Mutations in a minibinder against an HI0074 family protein

A phenylalanine sits on a helix of the target, a nucleotidyltransferase substrate binding protein of the HI0074 family, in a site otherwise rich in charged and polar side chains. Facing it is a 94-residue helical minibinder. Every structure here is computed, and every outcome is a prediction drawn from the modelled interface rather than a measurement.

Target sequence: MDYERLQQRIADYLKVLHQLERAARQSEDEFIRDSVIQRFKFSYELAWRMLKLRLEAEAIIATTPRQVLQEALQAGFIKDGNAWSQLQSHRNLTSHTYDQTLAQRVYHYIINQGLALFQQLAEAAKTWQTNIQ

Starting binder: SDEELAALEAEHDRLMAEARELKPKVKTLEDKKALGKVVHRIKMVWLQINSIKFGFAHDAGLPGSPPTDDDFDAHMKKEIPDVDVDEAFAARRQ

Predicted complex (target, then binder):
């Protein structure tokens, strides 16, 4: 396994998630919703890319975000496939958040449900820093 | 894509020019709010550009770091030092 590459990807994911958490702590307004949604999209991109590399350490190859999430669930790196499917669906809706009603729906999903999934993954990723070395 | 990135960079440059034009004309609370909206839009476009660039470097195994709010603040201070990002965003709360 390329331990150094995995450690870098974990660090990048944690850094991006920290930026999402900072935005999420601020009072809601139009600007904060935009920031949270954009940070959510970026957190999703880094999450599945980190999982892809973690799977490669187990000799499991997945090339699309959907395949990576499916294999990660089967490998036990993430839990609750329905919750992650909902997260992916809301990620896809972010292409339409120029509509304020949709932006509000996605923002509230992130605050109430999506953020916790990223945080659970972050806790798992931290164990990969200590257990694989 | 290259086309998507080029369009975003063009939008960033257009918005930067707008912020440079607006800043010396700011007098009222409404002027401050208008500048704040432009600076917010710059931030969103800038983050998207740099997230794409980081993603490319990340996939290629090249050095790089995810863009942060501090990185954006430094970008604005370098490019339009007369614009205070925190002040521009705070105007919305008055």
């Amino acid at each position: 396994m390329d331990y150094e590459r995995l450690q870098q990807r974990i660090a990048d994911y944690l850094k991006v998630l920290h930026q999402l958490e900072r935005a999420a702590r601020q009072s809601e307004d139009e600007f904060i919703r935009d920031s949270v949604i954009q940070r959510f999209k970026f957190s999703y991109e880094l999450a599945w890319r980190m999982l892809k590399l973690r799977l490669e350490a187990e000799a499991i190859i997945a090339t699309t975000p959907r395949q990576v999430l499916q294999e990660a669930l089967q490998a036990g790196f993430i839990k609750d496939g329905n919750a992650w499917s909902q997260l992916q669906s809301h990620r896809n809706l972010t292409s339409h958040t120029y509509d304020q009603t949709l932006a509000q729906r996605v923002y509230h999903y992130i605050i109430n449900q999506g953020l916790a999934l990223f945080q659970q993954l972050a806790e798992a990723a931290k164990t990969w820093q200590t257990n694989i070395q | 894509s290259d086309e998507e990135l080029a369009a975003l960079e063009a939008e960033h440059d257009r918005l930067m020019a707008e912020a440079r034009e607006l800043k010396p004309k700011v007098k009222t609370l409404e002027d401050k709010k208008a500048l704040g909206k432009v600076v917010h839009r710059i931030k969103m476009v800038w983050l998207q550009i740099n997230s794409i660039k980081f993603g490319f470097a990340h996939d290629a195994g090249l050095p790089g770091s995810p863009p942060t709010d501090d990185d954006f603040d430094a970008h604005m201070k370098k490019e339009i030092p007369d614009v205070d990002v925190d002040e521009a965003f705070a105007a919305r709360r008055q």

The binder's second helix runs from target F31 past F42 to R49. The following loop and the start of helix 3 meet target K15, Q19 and R39, and helix 4 returns to F31. Mutations are always in the binder, and each trial is made on the baseline, the best design so far.

Trial 1 changes D to A at position 69 in helix 3, where the aspartate forms a salt bridge with target R39 and a backbone hydrogen bond to target Q19. Due to this mutation, the predicted interaction is severely undermined, and the binder can no longer be placed reliably. Alanine has no charge to offer the arginine, which probably explains the loss.

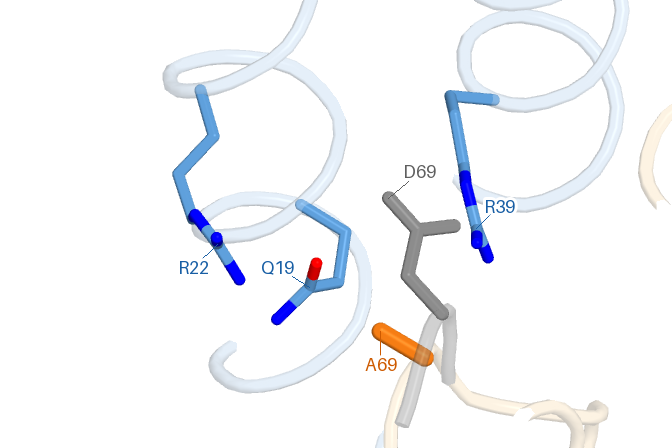
D to A at position 69 near target Q19, R22 and R39, with the old side chain gray, the new one orange and target residues blue. The close-ups each come from a single predicted structure, whose polar contacts are dashed; the text counts only contacts that most of the models share.

Trial 2 changes G to L at position 64 and P to D at position 67, both in the loop. The glycine grazes target Q8 and D12, and the proline's backbone hydrogen-bonds to target R39. Under this variant, interaction is predicted to be strongly disfavoured, with no dependable binding geometry. Glycine and proline both shape a backbone, so either replacement could distort the loop.

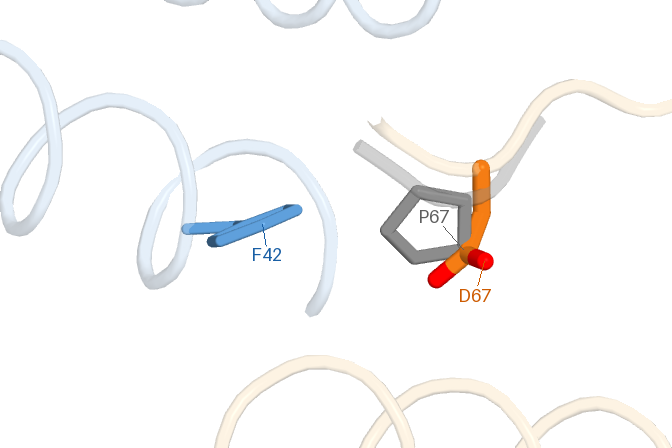
P to D at position 67, overlaid on the baseline pose, with target F42.

Trial 3 combines F to H at position 54, P to D at position 66 and R to Q at position 93. F54 rests on target D12 and L46, P66 on target D12, K15 and V16, while R93 only brushes target S27 and D29. Predicted binding after these mutations is far worse than the baseline's. The placement is uncertain, but I suspect the cost lies in shedding nonpolar surface and putting an acid near target D12.

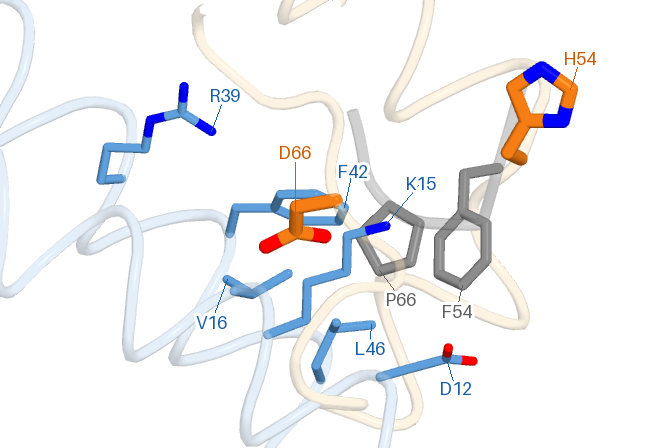
P to D at position 66 and F to H at position 54, on the baseline pose, with target D12, K15, V16 and L46.

Trial 4 changes D to T at position 59, D to R at position 69 and R to W at position 92. The aspartates pair with target R49 and R39 respectively, and R92 leans on target F31. Computed binding strength seems far lower than for the baseline, and no convincing complex forms. Removing both acids and facing target R39 with another arginine is a plausible cause.

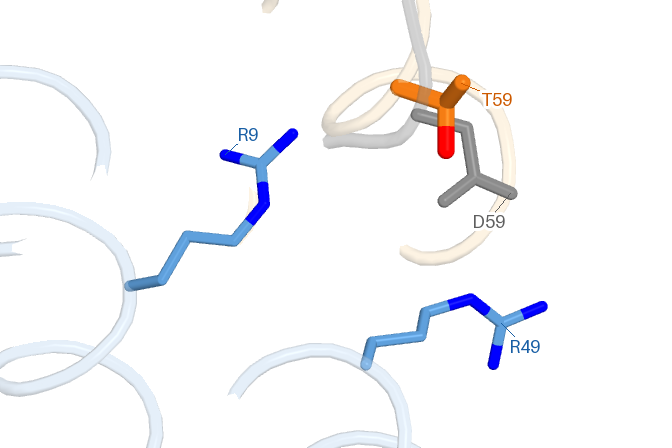
D to T at position 59, on the baseline pose, with target R9 and R49.

Trial 5 changes H to R at position 58 in helix 2, where histidine touches target R9 and R49 and hydrogen-bonds to the former. In this mutant, predicted target binding is greatly enhanced, and it becomes the baseline. R58 lies along target Q8 and R9 and forms a salt bridge with target D12. Binder D59 and D70 also gain bridges to target R9 and R22 respectively. Together these contacts may outweigh the repulsion between binder R58 and target R9.

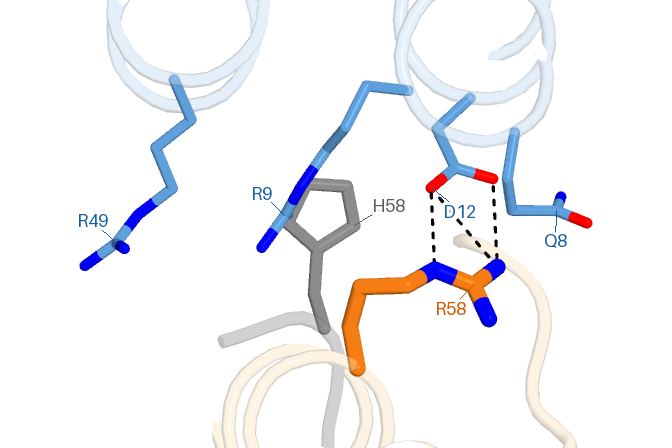
H to R at position 58, with target Q8, R9, D12 and R49.

Trial 6 changes G to P at position 64, R to L at position 92 and R to E at position 93. G64 now has no lasting contact, R92 touches target F31, and R93 engages target D29 and the backbone of target S27. Put simply, these mutations are predicted to make the binder stick much less tightly. L92 keeps its predecessor's contact, but E93 loses both partners. Repulsion from target D29 is a likely factor, though proline could also strain the loop.

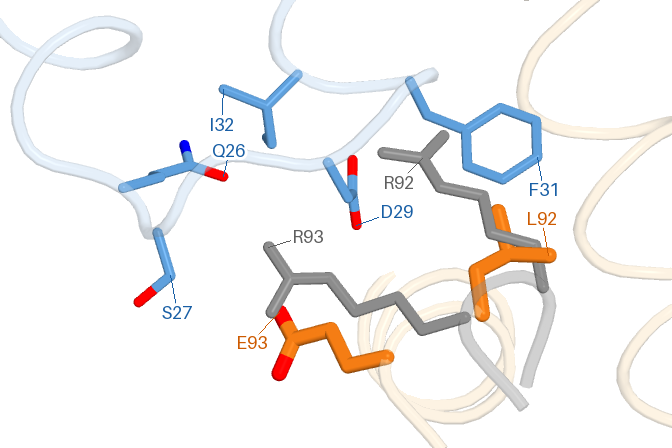
R to E at position 93 and R to L at position 92, with target S27, D29 and F31.

Trial 7 changes P to Y at position 66, against target D12, K15 and V16, and D to E at position 69, the partner of target Q19 and R39. Due to this pair, the modelled interaction is badly undermined. Y66 reaches target V16, F42 and L46, but E69 scarcely meets the aspartate's partners, and binder P67 and D70 lose their bonds to target R39 and R22. The bulky ring or the longer acid may push this segment out of register.

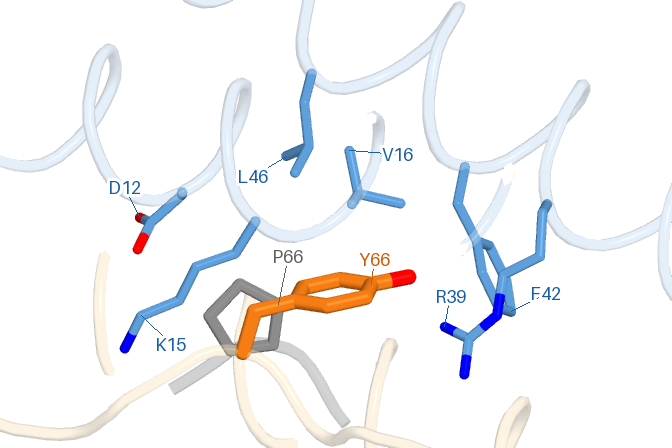
P to Y at position 66, with target D12, K15, V16, F42 and L46.

Trial 8 changes M to N at position 44 in helix 2. The methionine lies against target D34 and S35, its backbone hydrogen-bonded to target Q38. Under this variant, interaction is expected to be heavily disfavoured, and the binder has no trustworthy placement. Short, polar asparagine probably cannot fill the space that methionine occupies.

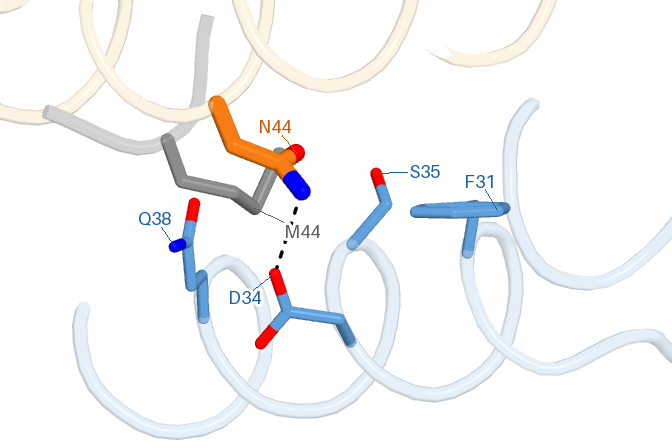
M to N at position 44, with target F31, D34, S35 and Q38.

Trial 9 changes P to D at position 67, R to V at position 92 and R to N at position 93. P67 bonds to target R39, R92 touches target F31, and R93 holds target S27 and D29. Modelled binding afterwards is far worse than the baseline's, and the geometry is too uncertain to read. Both variants carrying D67 fare poorly, but neither isolates it, and losing the charge at position 93 may matter too.

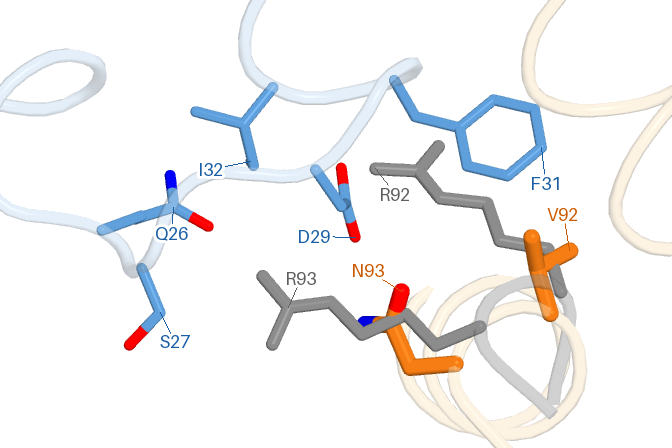
R to N at position 93 and R to V at position 92, on the baseline pose, with target S27, D29 and F31.

Trial 10 changes L to I at position 47, G to L at position 55 and D to G at position 70. L47 touches target Q38 and R39, G55 has no regular partner, and D70 pairs with target R22. Predicted binding strength seems higher than for the baseline, so all three are carried forward. I47 keeps the same neighbours, L55 reaches target F42, E45 and R49, and binder D69 takes over the bridge to target R22. The added nonpolar contact is an attractive explanation, although the mutations are not tested separately.

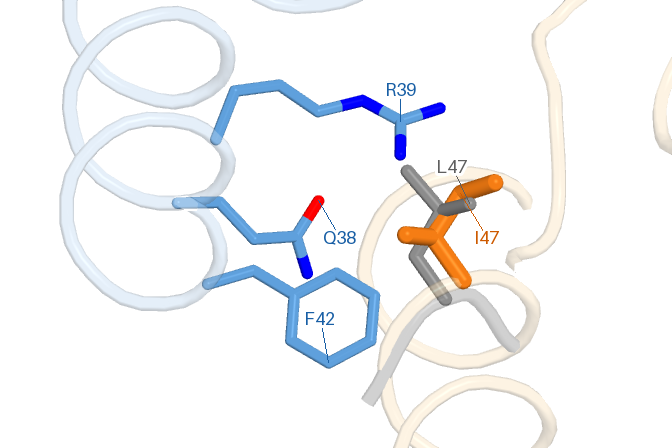
L to I at position 47, with target Q38, R39 and F42.

Trial 11 changes R to I at position 58 and P to S at position 66. R58 contacts target Q8, R9 and D12, and P66 covers target D12, K15 and V16. In this mutant, computed binding is roughly preserved, and the baseline stays. I58 touches only target R9, while S66 meets target F42 and makes a backbone hydrogen bond to target K15. The bridge to target D12 thus appears dispensable here, perhaps because the repulsion from target R9 goes with it, or because serine compensates.

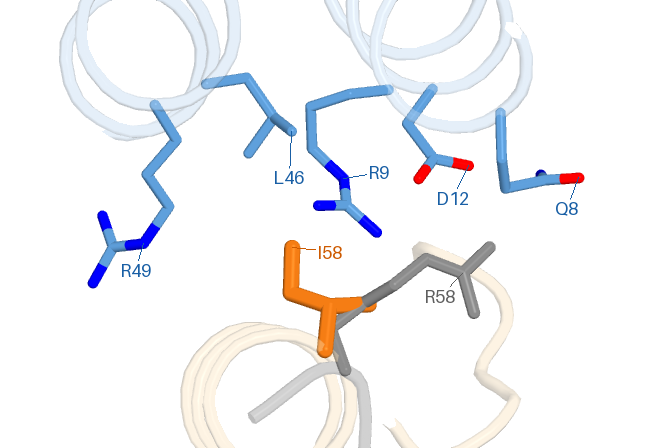
R to I at position 58, with target Q8, R9 and D12.

Trial 12 changes H to L at position 40 in helix 2, where histidine sits against target F31 and hydrogen-bonds to target D34. Put simply, leucine is predicted to make the binder stick less tightly. L40 retains only the contact with target F31, and binder R92 moves from that ring to target D29. The position seems to prefer a flat ring, a hydrogen-bonding group, or both.

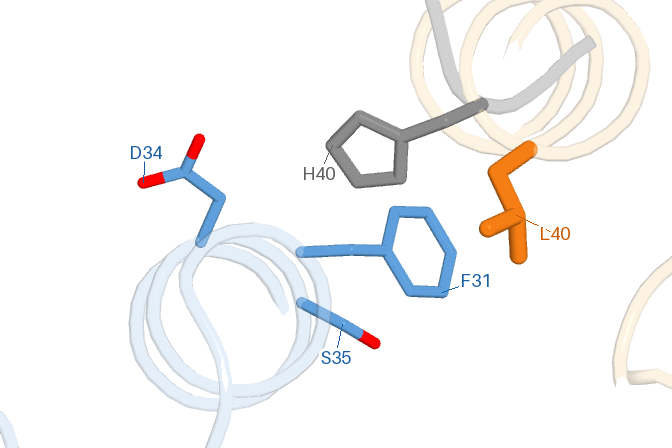
H to L at position 40, with target F31, D34 and S35.

Trial 13 changes S to F at position 51, which touches target F42, and R to L at position 92, which touches target F31. Due to these mutations, the predicted interaction is reinforced, and both join the baseline. F51 spreads across target F42, E45 and L46, while L92 stays on target F31. A phenyl ring plausibly buries this patch better than serine does, though the leucine may share the credit.

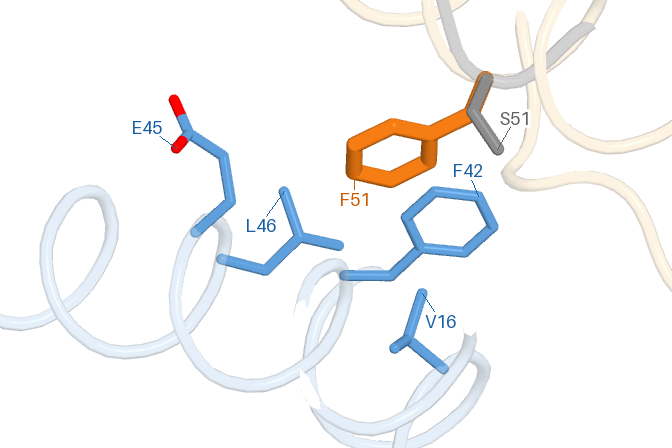
S to F at position 51, with target V16, F42, E45 and L46.

Trial 14 changes I to E at position 47, now against target Q38 and F42, and R to K at position 93, the partner of target S27 and D29. Under this variant, interaction is expected to be essentially unaffected, and neither mutation is kept. K93 holds the same partners, and E47 hydrogen-bonds to target Q38 and pairs with target R39 while still touching F42. Binder P67 loses its bond to target R39, however, and binder K43 comes close to that like charge, so gains and losses may cancel.

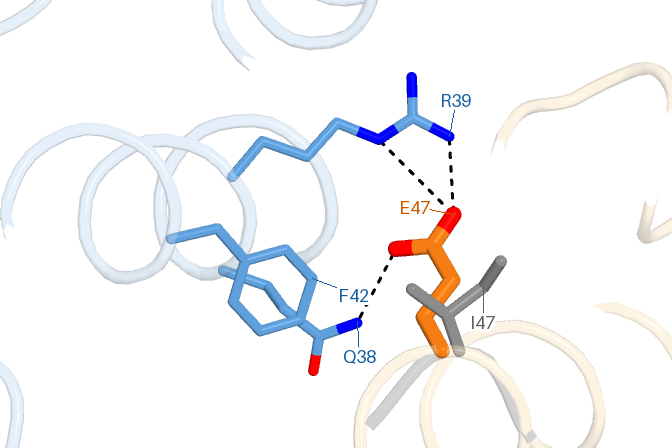
I to E at position 47, with target Q38, R39 and F42.

Trial 15 changes Q to N at position 48, which touches target F42, and P to W at position 67, whose backbone bonds to target R39. Predicted binding after this pair is worse than the baseline's. N48 hydrogen-bonds to target Q38 and W67 lies against target Q19, R39 and F42, but binder D69 loses its bonds to target Q19 and R39. The indole probably displaces polar contacts worth more than the surface it adds, though the effect of N48 cannot be separated.

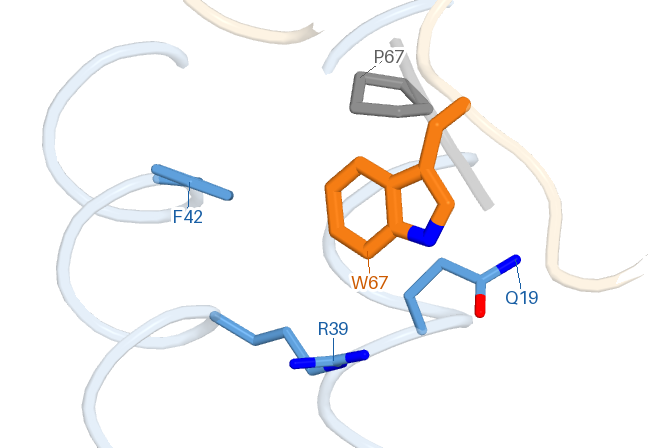
P to W at position 67, with target Q19, R39 and F42.

Trial 16 changes H to Y at position 40, beside target F31 and D34. Modelled binding strength seems level with the baseline, so histidine stays. Y40 gives up target D34 but rests on target F31 and hydrogen-bonds to its backbone. Set beside the leucine result, this suggests that a ring able to hydrogen-bond matters more than which partner it finds.

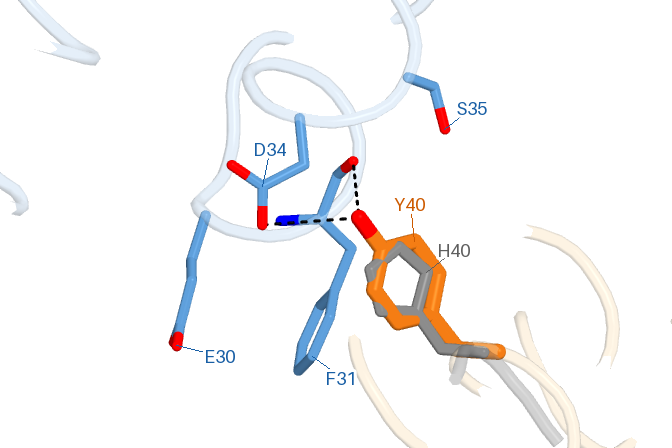
H to Y at position 40, with target E30, F31, D34 and S35.

Trial 17 changes F to R at position 54 and R to H at position 58. F54 covers target D12 and L46, and R58 contacts target Q8, R9 and D12. In this mutant, predicted binding is about preserved, and the baseline stands. R54 takes over the salt bridge with target D12, while H58 hydrogen-bonds to target R9 and the backbone of target R5. Moving the positive charge one helical turn may be what makes the return to histidine affordable.

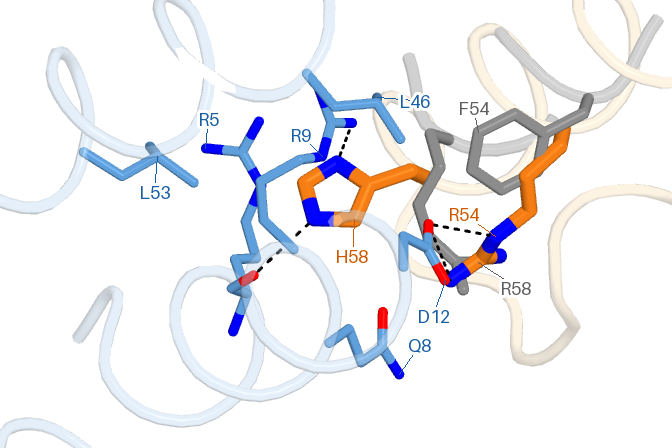
R to H at position 58 and F to R at position 54, with target R5, R9, D12 and L46.

Trial 18 changes F to K at position 51, over target F42, E45 and L46, and R to N at position 93, beside target S27 and D29. Put simply, the pair is predicted to make the binder stick far less tightly, leaving no reliable arrangement to inspect. Burying lysine in a largely nonpolar patch and losing the bridge to target D29 could each contribute.

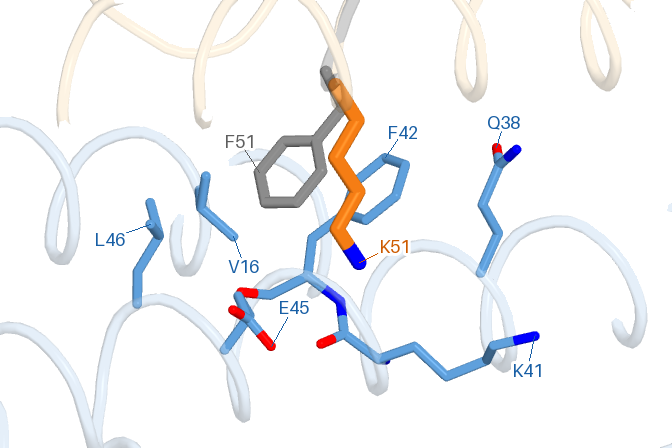
F to K at position 51, on the baseline pose, with target K41, F42, E45 and L46.

The best design overall is that of trial 13, which differs from the start by I47, F51, L55, R58, G70 and L92. Its interface is modelled with confidence, and its predicted binding is far better than the starting binder's.

Final binder: SDEELAALEAEHDRLMAEARELKPKVKTLEDKKALGKVVHRIKMVWIQINFIKFLFARDAGLPGSPPTDGDFDAHMKKEIPDVDVDEAFAALRQ

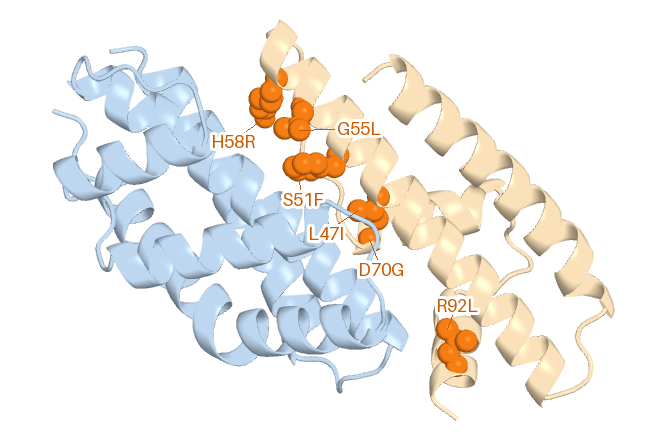
The final complex, with the target pale blue, the binder pale orange and side chains that differ from the start as orange spheres.

The predictions favor a binder whose second helix presents substantial nonpolar side chains: methionine at position 44 against target D34 and Q38, and phenylalanine at 51 and leucine at 55 across target F42, E45, L46 and R49, although those two arrive alongside other mutations. Position 40 does well with histidine or tyrosine beside target F31. Positions 47, 54 and 58 allow more variety in the combinations tried, though arginine at 58 is much preferred to histidine when nothing else changes.

Around that helix, the predictions favor aspartate at position 69 for target R39 and R22, and probably a positive side chain at 93 for target D29. They argue against alanine at 69, asparagine at 44 and leucine at 40. Less directly, since the evidence comes from combined mutations, they also discourage lysine at 51, replacing the loop's G64 or P67, and bulky rings at 66 or 67 that may pull position 69 away from its partners.